Interviewer: The target is a LysR family transcriptional regulator from Bacillales.

Target sequence: MEIKWLKTFIIAASYENFRQASEDLFLTQPAVSKHIQRLQQELGAELFKKKGKHIALTEAGRFFLPHAQKMVRAYEEGVGNFKLWKQGYNRKLTISES

Starting binder: GPLSREEVRRLFLERLPIASDREDAISFLEVLAREFERLGDPEMTAQARRLKKDPSARKIIRWYEEHEETFVRMFNRRRERMERERRARQ

Backbone model:
Amino acid sequence: MEIKWLKTFIIAASYENFRQASEDLFLTQPAVSKHIQRLQQELGAELFKKKGKHIALTEAGRFFLPHAQKMVRAYEEGVGNFKLWKQGYNRKLTISES
Amino acid sequence: GPLSREEVRRLFLERLPIASDREDAISFLEVLAREFERLGDPEMTAQARRLKKDPSARKIIRWYEEHEETFVRMFNRRRERMERERRARQ
């Protein structure tokens, strides 16, 4: 499971169109499709289905979307907090909020 | 409203593929080359294409930092284009 696949999924879900998602992500359409295919393979479920010329979330995709968002937020917060700690001024107010 | 310098930097770093996947880095730089071509900036276009030959996150980040104002213009023009295309489909 790679965070970039989750990020691609979140953005693709918001557009229901891989072309628009690829433009937002600064990736080619084949790269977006590959990220989604890898994520679907790991989860063992299709997250999108074709709907004419567009795409739509499946039931599994709708279920997984809020979980993907939480995972990405937690990852970004953890990495961000660690970088600030490493810089020697680990003064994150959230760490001291007990 | 238009994206600030800080907002563009955050978006750039969020979209920058990490160097562990060469294919994604090449894809990212190909898209940037197309965007700078649309902006009418042949030097930035050529720089993106040169970076595709041996990409790394460090080189791409340094390139962004050296040309930050040009990236901010490109991101805002691109946002305007994407919004126009979205409205036209409605």
């Amino acid at each position: 499971m790679e965070i970039k696949w989750l990020k691609t999924f979140i953005i693709a879900a918001s557009y229901e169109n891989f072309r628009q998602a690829s433009e937002d992500l600064f990736l080619t359409q084949p790269a977006v499709s590959k990220h989604i295919q890898r994520l679907q393979q790991e989860l063992g479920a299709e997250l999108f289905k074709k709907k004419g010329k567009h795409i739509a979330l499946t039931e599994a995709g709708r279920f997984f979307l809020p979980h993907a968002q939480k995972m990405v937020r937690a990852y970004e917060e953890g990495v961000g907090n660690f970088k600030l700690w490493k810089q020697g001024y680990n003064r994150k107010l959230t760490i001291s909020e007990s | 409203g238009p994206l600030s310098r800080e907002e563009v930097r955050r978006l750039f770093l969020e979209r920058l593929p990490i160097a562990s996947d060469r294919e994604d880095a090449i894809s990212f730089l190909e898209v940037l080359a197309r965007e700078f071509e649309r902006l009418g900036d042949p030097e930035m276009t050529a720089q993106a294409r040169r970076l595709k030959k041996d990409p790394s996150a460090r080189k791409i980040i340094r390139w962004y930092e050296e040309h930050e104002e040009t990236f901010v213009r490109m991101f805002n023009r691109r946002r305007e284009r994407m919004e126009r295309e979205r409205r036209a489909r409605q």

Designer: None of these binders has been made or tested, so all structures and binding effects here are computed predictions.

Interviewer: Is p.Asp21Pro with p.Glu85Asp favourable or unfavourable for binding?

Designer: Strongly unfavourable, the predictions say. The binder's Asp21 sits in a loop and forms a salt bridge with the target's Lys4. Proline removes that charge and constrains the backbone, while Asp85 keeps an acid in helix 5, where Glu85 lies near the target's Glu23. The variant cannot be placed reliably on the target, so blaming the lost bridge is only an inference.

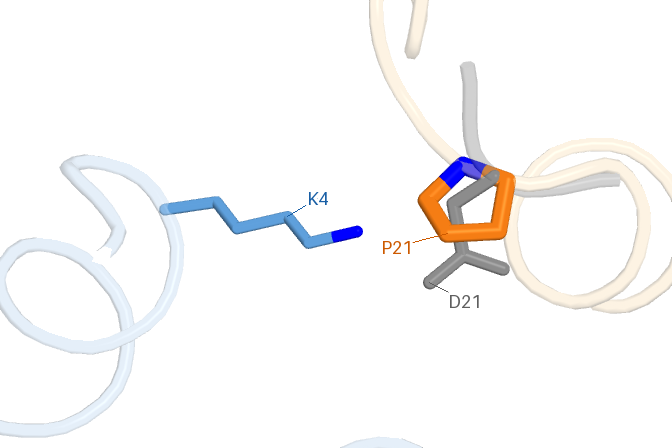
The p.Asp21Pro site and the target's Lys4, with the old side chain gray, the new one orange and the target blue. Each close-up shows one of several predicted models, with close polar atoms joined by dashes; the discussion ignores those that don't recur across predictions.

Interviewer: How do you rate p.Glu14Val, p.Arg15Tyr, p.Phe28Met and p.Glu30Asp together for affinity?

Designer: Negative, most likely. Arg15, in helix 1, binds the charge and backbone of the target's Asp24 and rests against its Leu25 and Phe26; tyrosine keeps no stable contact. In helix 2, Met28 only grazes the target's Phe26 and Leu27, whereas Phe28 lies against Phe26. Val14 brushes the target's Lys7, and Asp30 loses a faint touch on its Thr28. Any of these losses may contribute.

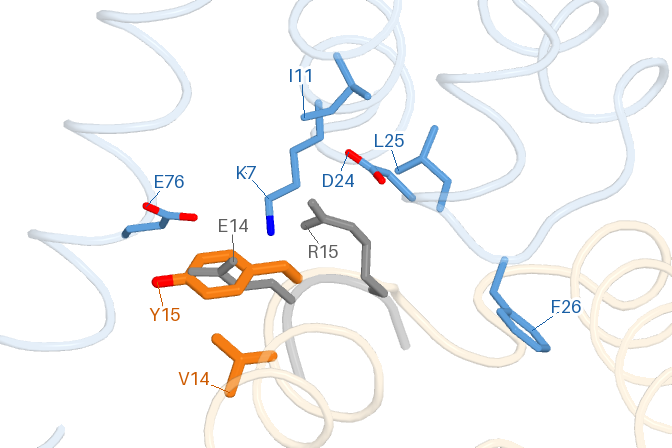
The p.Arg15Tyr and p.Glu14Val sites, with target residues including Lys7, Asp24, Leu25 and Phe26.

Interviewer: Categorise p.Val31Gly with p.Met82Leu.

Designer: Predicted to be sharply affinity-reducing. In the parent, Val31 in helix 2 meets the target's Phe26 and Leu27, and Met82 in helix 5 meets its Glu23. No dependable complex emerges for the variant. I suspect glycine, which removes a hydrophobic side chain and tends to destabilise helices.

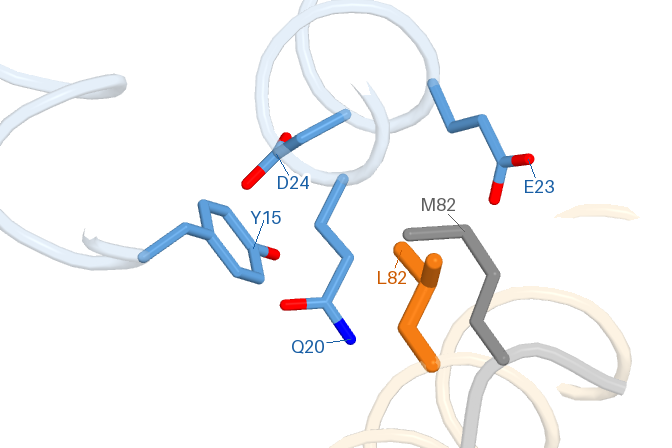
The p.Met82Leu site beside the target's Tyr15, Gln20, Glu23 and Asp24.

Interviewer: What do p.Met74Trp and p.Glu85Arg do to the interaction?

Designer: They loosen it, as modelled. Trp74, in helix 5, reaches the target's Phe26 where methionine has no stable contact. Arg85 turns a like-charge approach to the target's Glu23 into a salt bridge, and the binder's Ser27 gains contact with the target's Leu27. It all looks helpful, so the contacts don't explain the result.

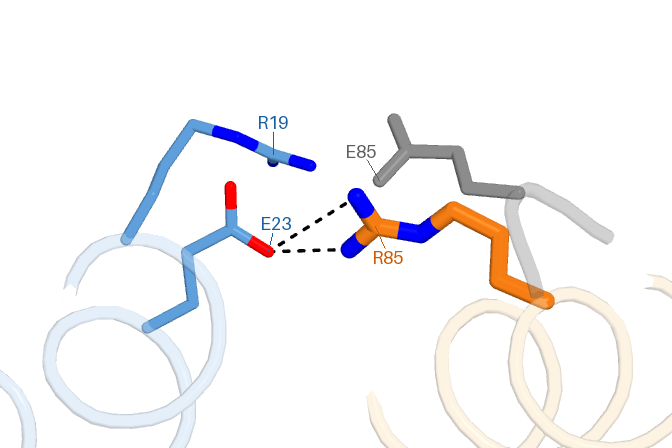
The p.Glu85Arg site near the target's Arg19 and Glu23.

Interviewer: Is a variant with p.Val31Ser, p.Lys59Glu, p.Met74His and p.Arg78Asn better than the parent, worse or the same?

Designer: Far worse in the predictions, with no trustworthy binding position. Serine puts a small polar group at Val31's hydrophobic contact. Arg78, in helix 5, hydrogen-bonds to the backbone of the target's Glu23 and leans on that residue and Phe26. The parent's Lys59 and Met74 make no lasting contact. I can't separate the four effects.

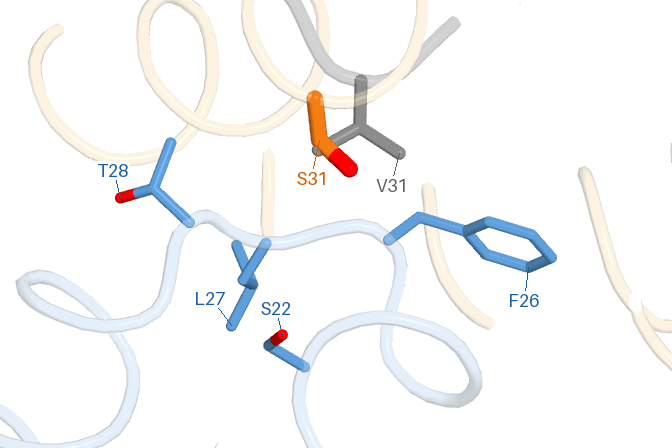
The p.Val31Ser site with the target's Ser22, Phe26, Leu27 and Thr28.

Interviewer: Would p.Arg15Thr with p.Asp24Ser strengthen the binder's grip?

Designer: No, the computed grip weakens. Thr15 loses arginine's bonds to the target's Asp24 and only skims Leu25 and Phe26. In the binder's helix 2, Ser24 keeps aspartate's hydrogen bond to the target's His35 but loses the salt bridge with Lys4. New bridges from the binder's Arg86 to the target's Glu23 and Asp24 apparently don't compensate.

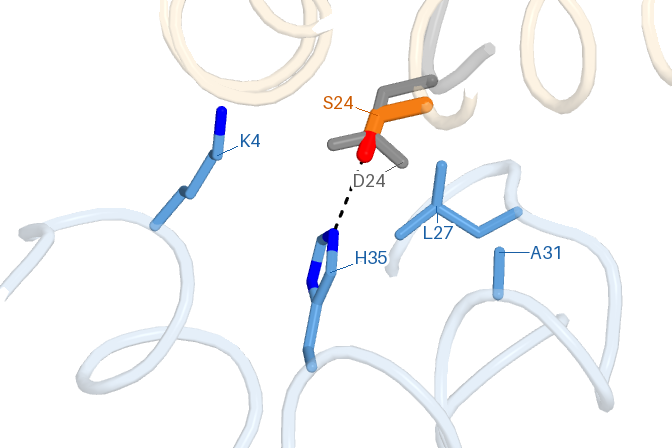
The p.Asp24Ser site with the target's Lys4, Leu27, Ala31 and His35.

Interviewer: Is p.Glu23Arg plus p.Arg89Ala favourable or unfavourable?

Designer: Unfavourable, by prediction. The binder's Glu23, in helix 2, pairs with the target's Lys34, and arginine sets a positive charge beside that lysine instead. Ala89, in helix 5, also gives up a hydrogen bond to the target's Gln20. Repulsion is a plausible cause, though it isn't isolated.

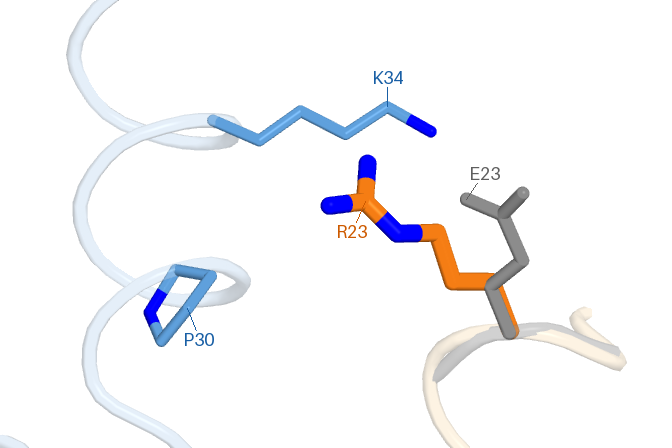
The p.Glu23Arg site near the target's Pro30 and Lys34.

Interviewer: Rate p.Val31Ser with p.Glu65Gly for affinity.

Designer: Most likely negative. Ser31 still touches the target's Phe26 but loses Leu27, and the binder's Arg78 gains bonds to the target's Asp24 without rescuing the variant. Position 65 has no stable target contact either way, though glycine could unsettle helix 4. All the variants shrinking Val31 have fared poorly, suggesting its hydrophobic bulk matters.

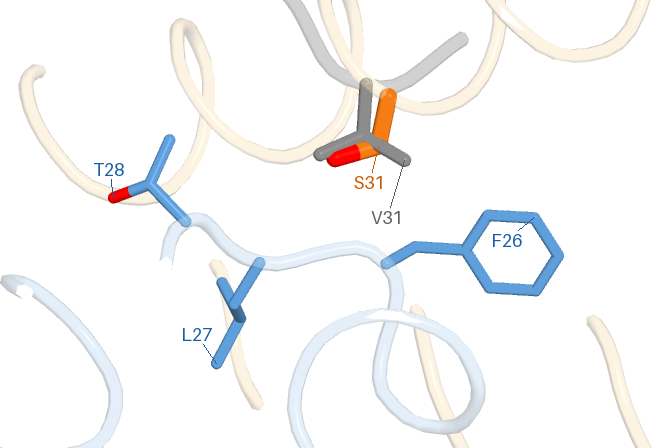
The p.Val31Ser site against the target's Phe26, Leu27 and Thr28.

Interviewer: Which category fits p.Glu30Gln with p.Leu32Ser?

Designer: Affinity-neutral, as computed. Both sit in helix 2. Gln30 makes fuller contact with the target's Thr28, while Ser32 retains little of leucine's contact with Phe26. The binder's Glu35 now meets that ring, and its Arg15 loses the salt bridge to the target's Asp24. Gains and losses may cancel.

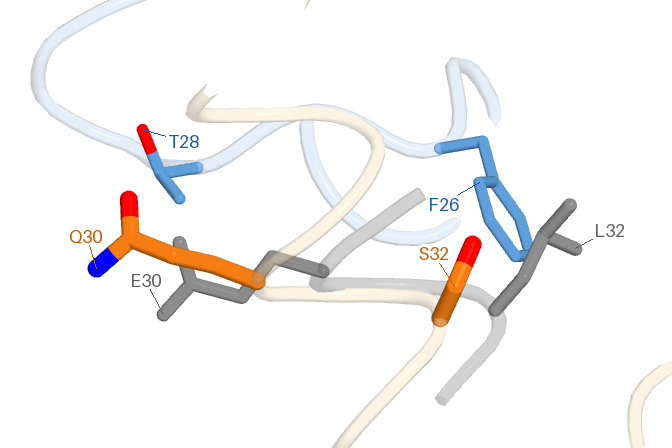
The p.Leu32Ser and p.Glu30Gln sites with the target's Phe26 and Thr28.

Interviewer: Say what p.Glu14Lys and p.Glu30Leu do to the interaction.

Designer: Nothing notable; the predicted interaction holds. Position 14 has no stable target contact with either charge. Leu30 settles against the target's Thr28, which glutamate hardly reaches. As with glutamine, fuller contact there brings no evident advantage.

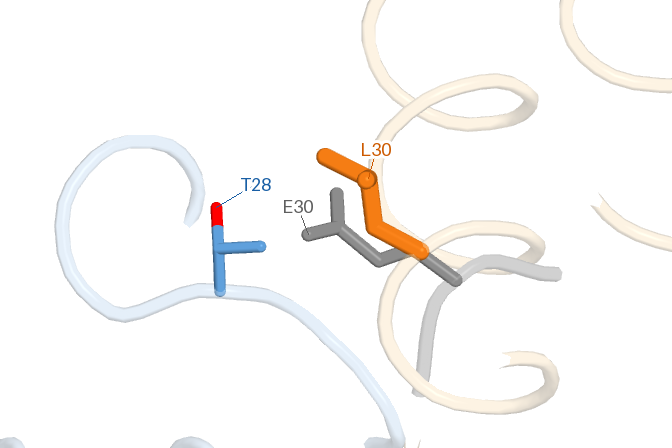
The p.Glu30Leu site beside the target's Thr28.

Interviewer: How does the variant with p.Arg78Gly and p.Glu85Tyr compare with the parent?

Designer: It is predicted to be worse. Gly78 abandons the target's Glu23 backbone and Phe26, and may weaken helix 5. Tyr85 lies against the target's Gln20 and hydrogen-bonds to it, while the binder's Met82 and Arg89 reach the target's Tyr15 and Glu16, respectively. I infer that these gains don't cover the loss at 78.

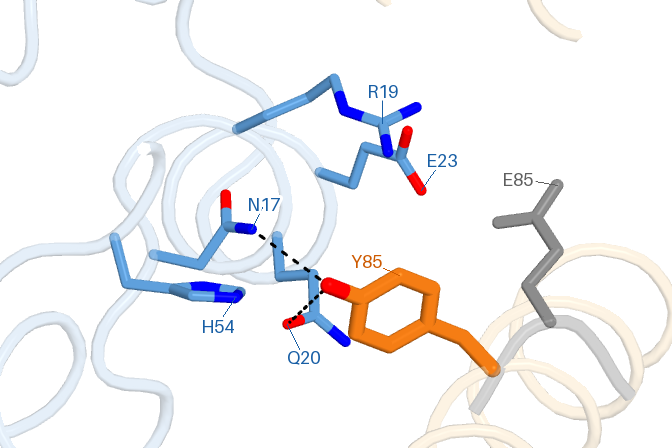
The p.Glu85Tyr site with target residues including Arg19, Gln20 and Glu23.

Interviewer: Would p.Arg15Ile and p.Leu32Tyr strengthen the grip?

Designer: No, modelled binding stays roughly where it is. Ile15 loses the bonds to the target's Asp24 but keeps contact with Phe26, which Tyr32 also meets, as leucine does. The binder's Ser20 gains a hydrogen bond to the target's Lys4. So Arg15 is replaceable in this setting, perhaps because isoleucine holds the ring better than tyrosine or threonine there.

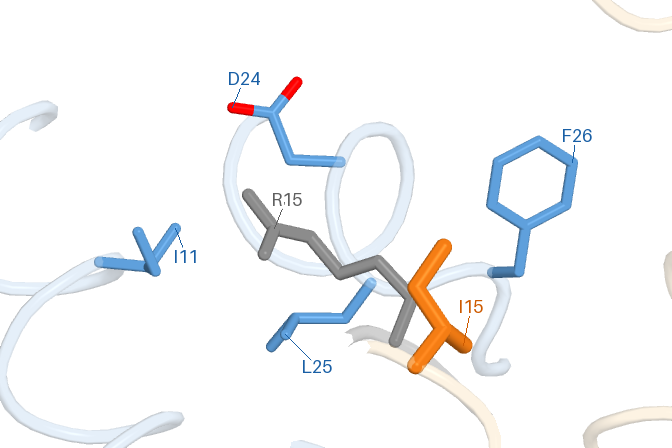
The p.Arg15Ile site with the target's Ile11, Asp24, Leu25 and Phe26.

Interviewer: Is p.Gln47Val with p.Met82Leu favourable or unfavourable?

Designer: Favourable in the predictions, and this variant becomes the parent. Leu82 rests on the target's Glu23 just as methionine does, and position 47, in helix 3, has no stable target contact before or after. The contacts don't account for the gain. Still, leucine's acceptability here points toward glycine as the problem in the earlier p.Val31Gly pairing.

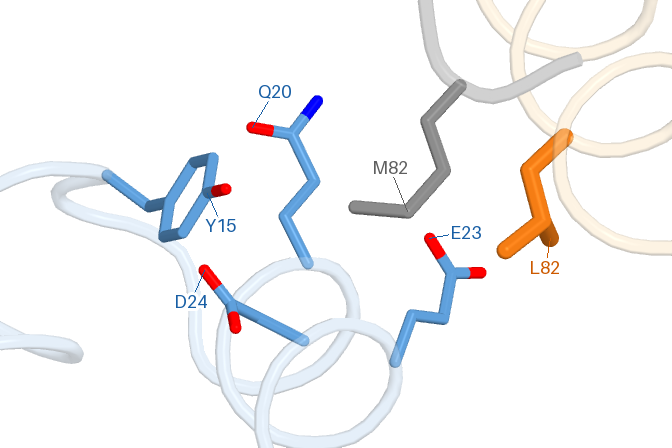
The p.Met82Leu site with the target's Tyr15, Gln20, Glu23 and Asp24.

Interviewer: How would you rate p.Phe28Tyr with p.Arg86Ser?

Designer: Very negative for predicted affinity. Tyr28 still meets the target's Phe26, and Ser86, in helix 5, loses only a glancing contact with its Gln20. That hardly explains so large a drop. Tyrosine's hydroxyl may be poorly accommodated, but that is conjecture.

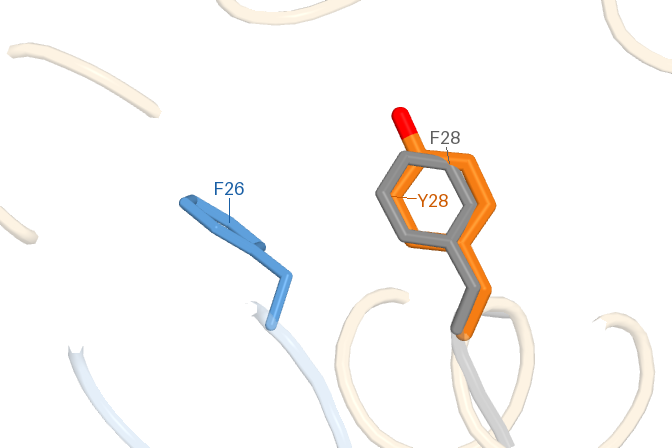
The p.Phe28Tyr site beside the target's Phe26.

Interviewer: Categorise p.Phe28Trp together with p.Arg78Ala.

Designer: Strongly affinity-reducing, as modelled. Both new side chains touch the target's Phe26, but Ala78 loses the hydrogen bond to its Glu23 backbone. The binder's Glu14 also ends up near the target's similarly charged Glu76. With methionine, tyrosine and tryptophan all appearing in poorer variants, position 28 may need phenylalanine's particular shape.

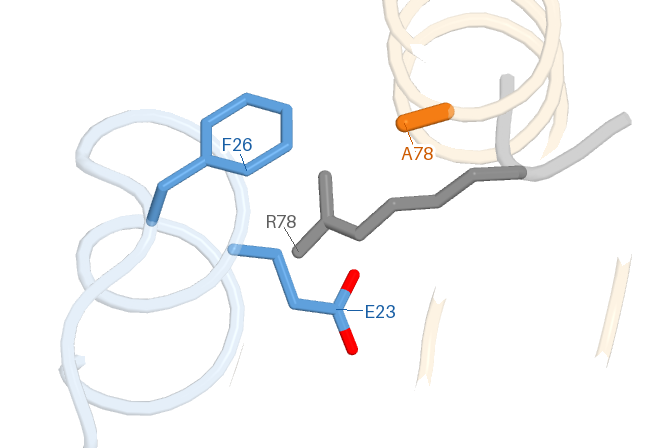
The p.Arg78Ala site with the target's Glu23 and Phe26.

Interviewer: What do p.Arg15Asp, p.Asp21Trp, p.Asp24Glu and p.Glu85Trp do to the interaction?

Designer: They are expected to loosen it greatly, and no credible arrangement is found. Asp15 puts an acid where arginine pairs with the target's Asp24, and Trp21 removes a charged partner for its Lys4. Glu24 lengthens a side chain that already engages the target's Lys4, Lys34 and His35. Trp85 adds bulk near its Glu23. Disrupted charge pairing is my best guess.

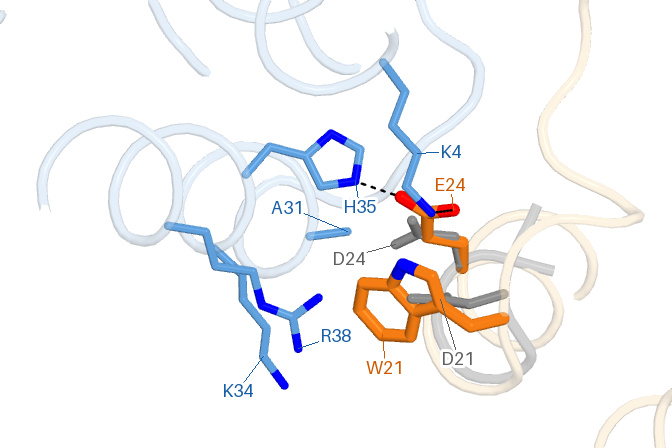
The p.Asp24Glu and p.Asp21Trp sites with target residues including Lys4, Lys34 and His35.

Interviewer: Is the variant with p.Arg78Asn and p.Arg89Gln better, worse or the same?

Designer: Better, by prediction, and both replacements carry into the new parent. Asn78 preserves the hydrogen bond to the target's Glu23 backbone and the contact with Phe26, so it need not have caused the earlier poor result alongside p.Val31Ser. Gln89 removes a positive charge that, in the parent, lies near the target's Arg19. The binder's Arg38 also gains a salt bridge to the target's Glu23, and its Glu35 meets Phe26. Relieved repulsion may help, but neither replacement earns the credit alone.

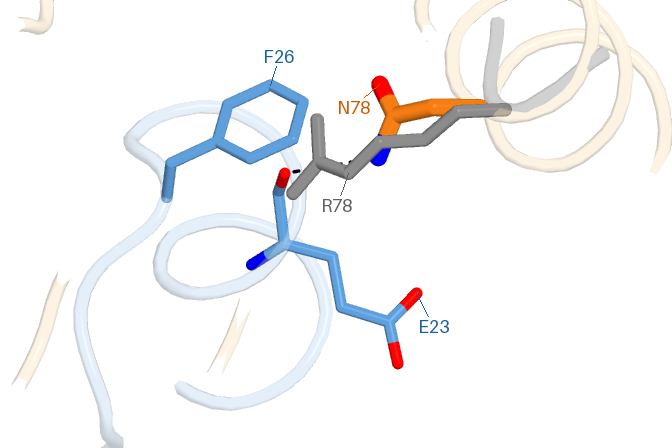
The p.Arg78Asn site with the target's Glu23 and Phe26, the old binder overlaid on the new pose.

Interviewer: Would p.Pro17Asn, p.Ser20Asn, p.Ser56Thr and p.Thr70Ser strengthen the grip?

Designer: Yes, predicted binding strengthens, and all four are kept. Asn20, in the loop after helix 1, lies against the target's Lys4 and hydrogen-bonds to it, where the parent's serine has no stable contact. Asn17 brushes the target's Lys7, and the binder's Ile18 now rests against that lysine. Positions 56 and 70 still make no lasting contact. The added contacts with the lysines plausibly explain the gain, though no replacement is isolated.

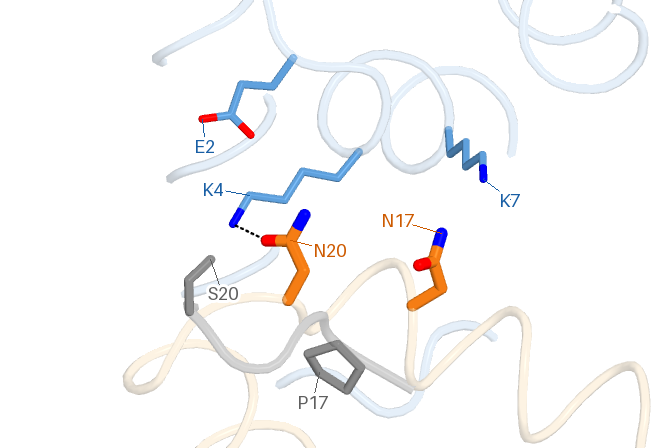
The p.Ser20Asn and p.Pro17Asn sites with the target's Glu2, Lys4 and Lys7, the old binder overlaid on the new pose.

Interviewer: Which design comes out best overall?

Designer: That last variant, predicted to bind far better than the start, with a confidently modelled interface. It carries p.Pro17Asn, p.Ser20Asn, p.Gln47Val, p.Ser56Thr, p.Thr70Ser, p.Arg78Asn, p.Met82Leu and p.Arg89Gln.

Final sequence: GPLSREEVRRLFLERLNIANDREDAISFLEVLAREFERLGDPEMTAVARRLKKDPTARKIIRWYEEHEESFVRMFNRNRERLERERRAQQ

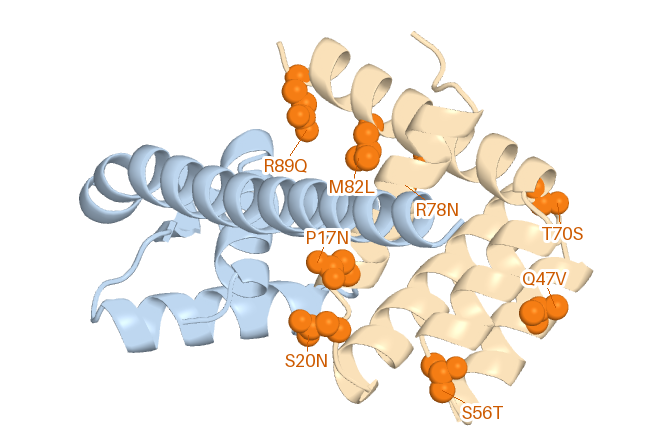
The whole final complex, with the target pale blue, the binder pale orange and side chains differing from the start as orange spheres.

Interviewer: So what does this target want from a binder?

Designer: The predictions favour a largely hydrophobic surround for the target's Phe26, built from the binder's Phe28, Val31, Leu32, Met74 and Phe75. Phenylalanine at 28 and valine at 31 look least negotiable, while 30 and 32 tolerate more.

Around that centre, they favour acids at binder positions 21, 23 and 24 facing the target's Lys4, Lys34 and His35, with Asn20 supporting the Lys4 contact. Binder position 15 suits arginine, paired with the target's Asp24, although isoleucine can be tolerated. Position 78 suits asparagine or arginine, which bond to the target's Glu23 backbone while touching Phe26. Leucine at 82 and neutral glutamine at 89 accompany the gains.

They disfavour shrinking Val31, replacing Phe28, cutting 78 down to glycine or alanine, and removing or reversing those acidic charges. Even the binder's Glu85 seems worth keeping: it lies near the target's Glu23, but in the final model it pairs with Arg19 and bonds to Gln20. These preferences come from combined replacements, so each is an inference.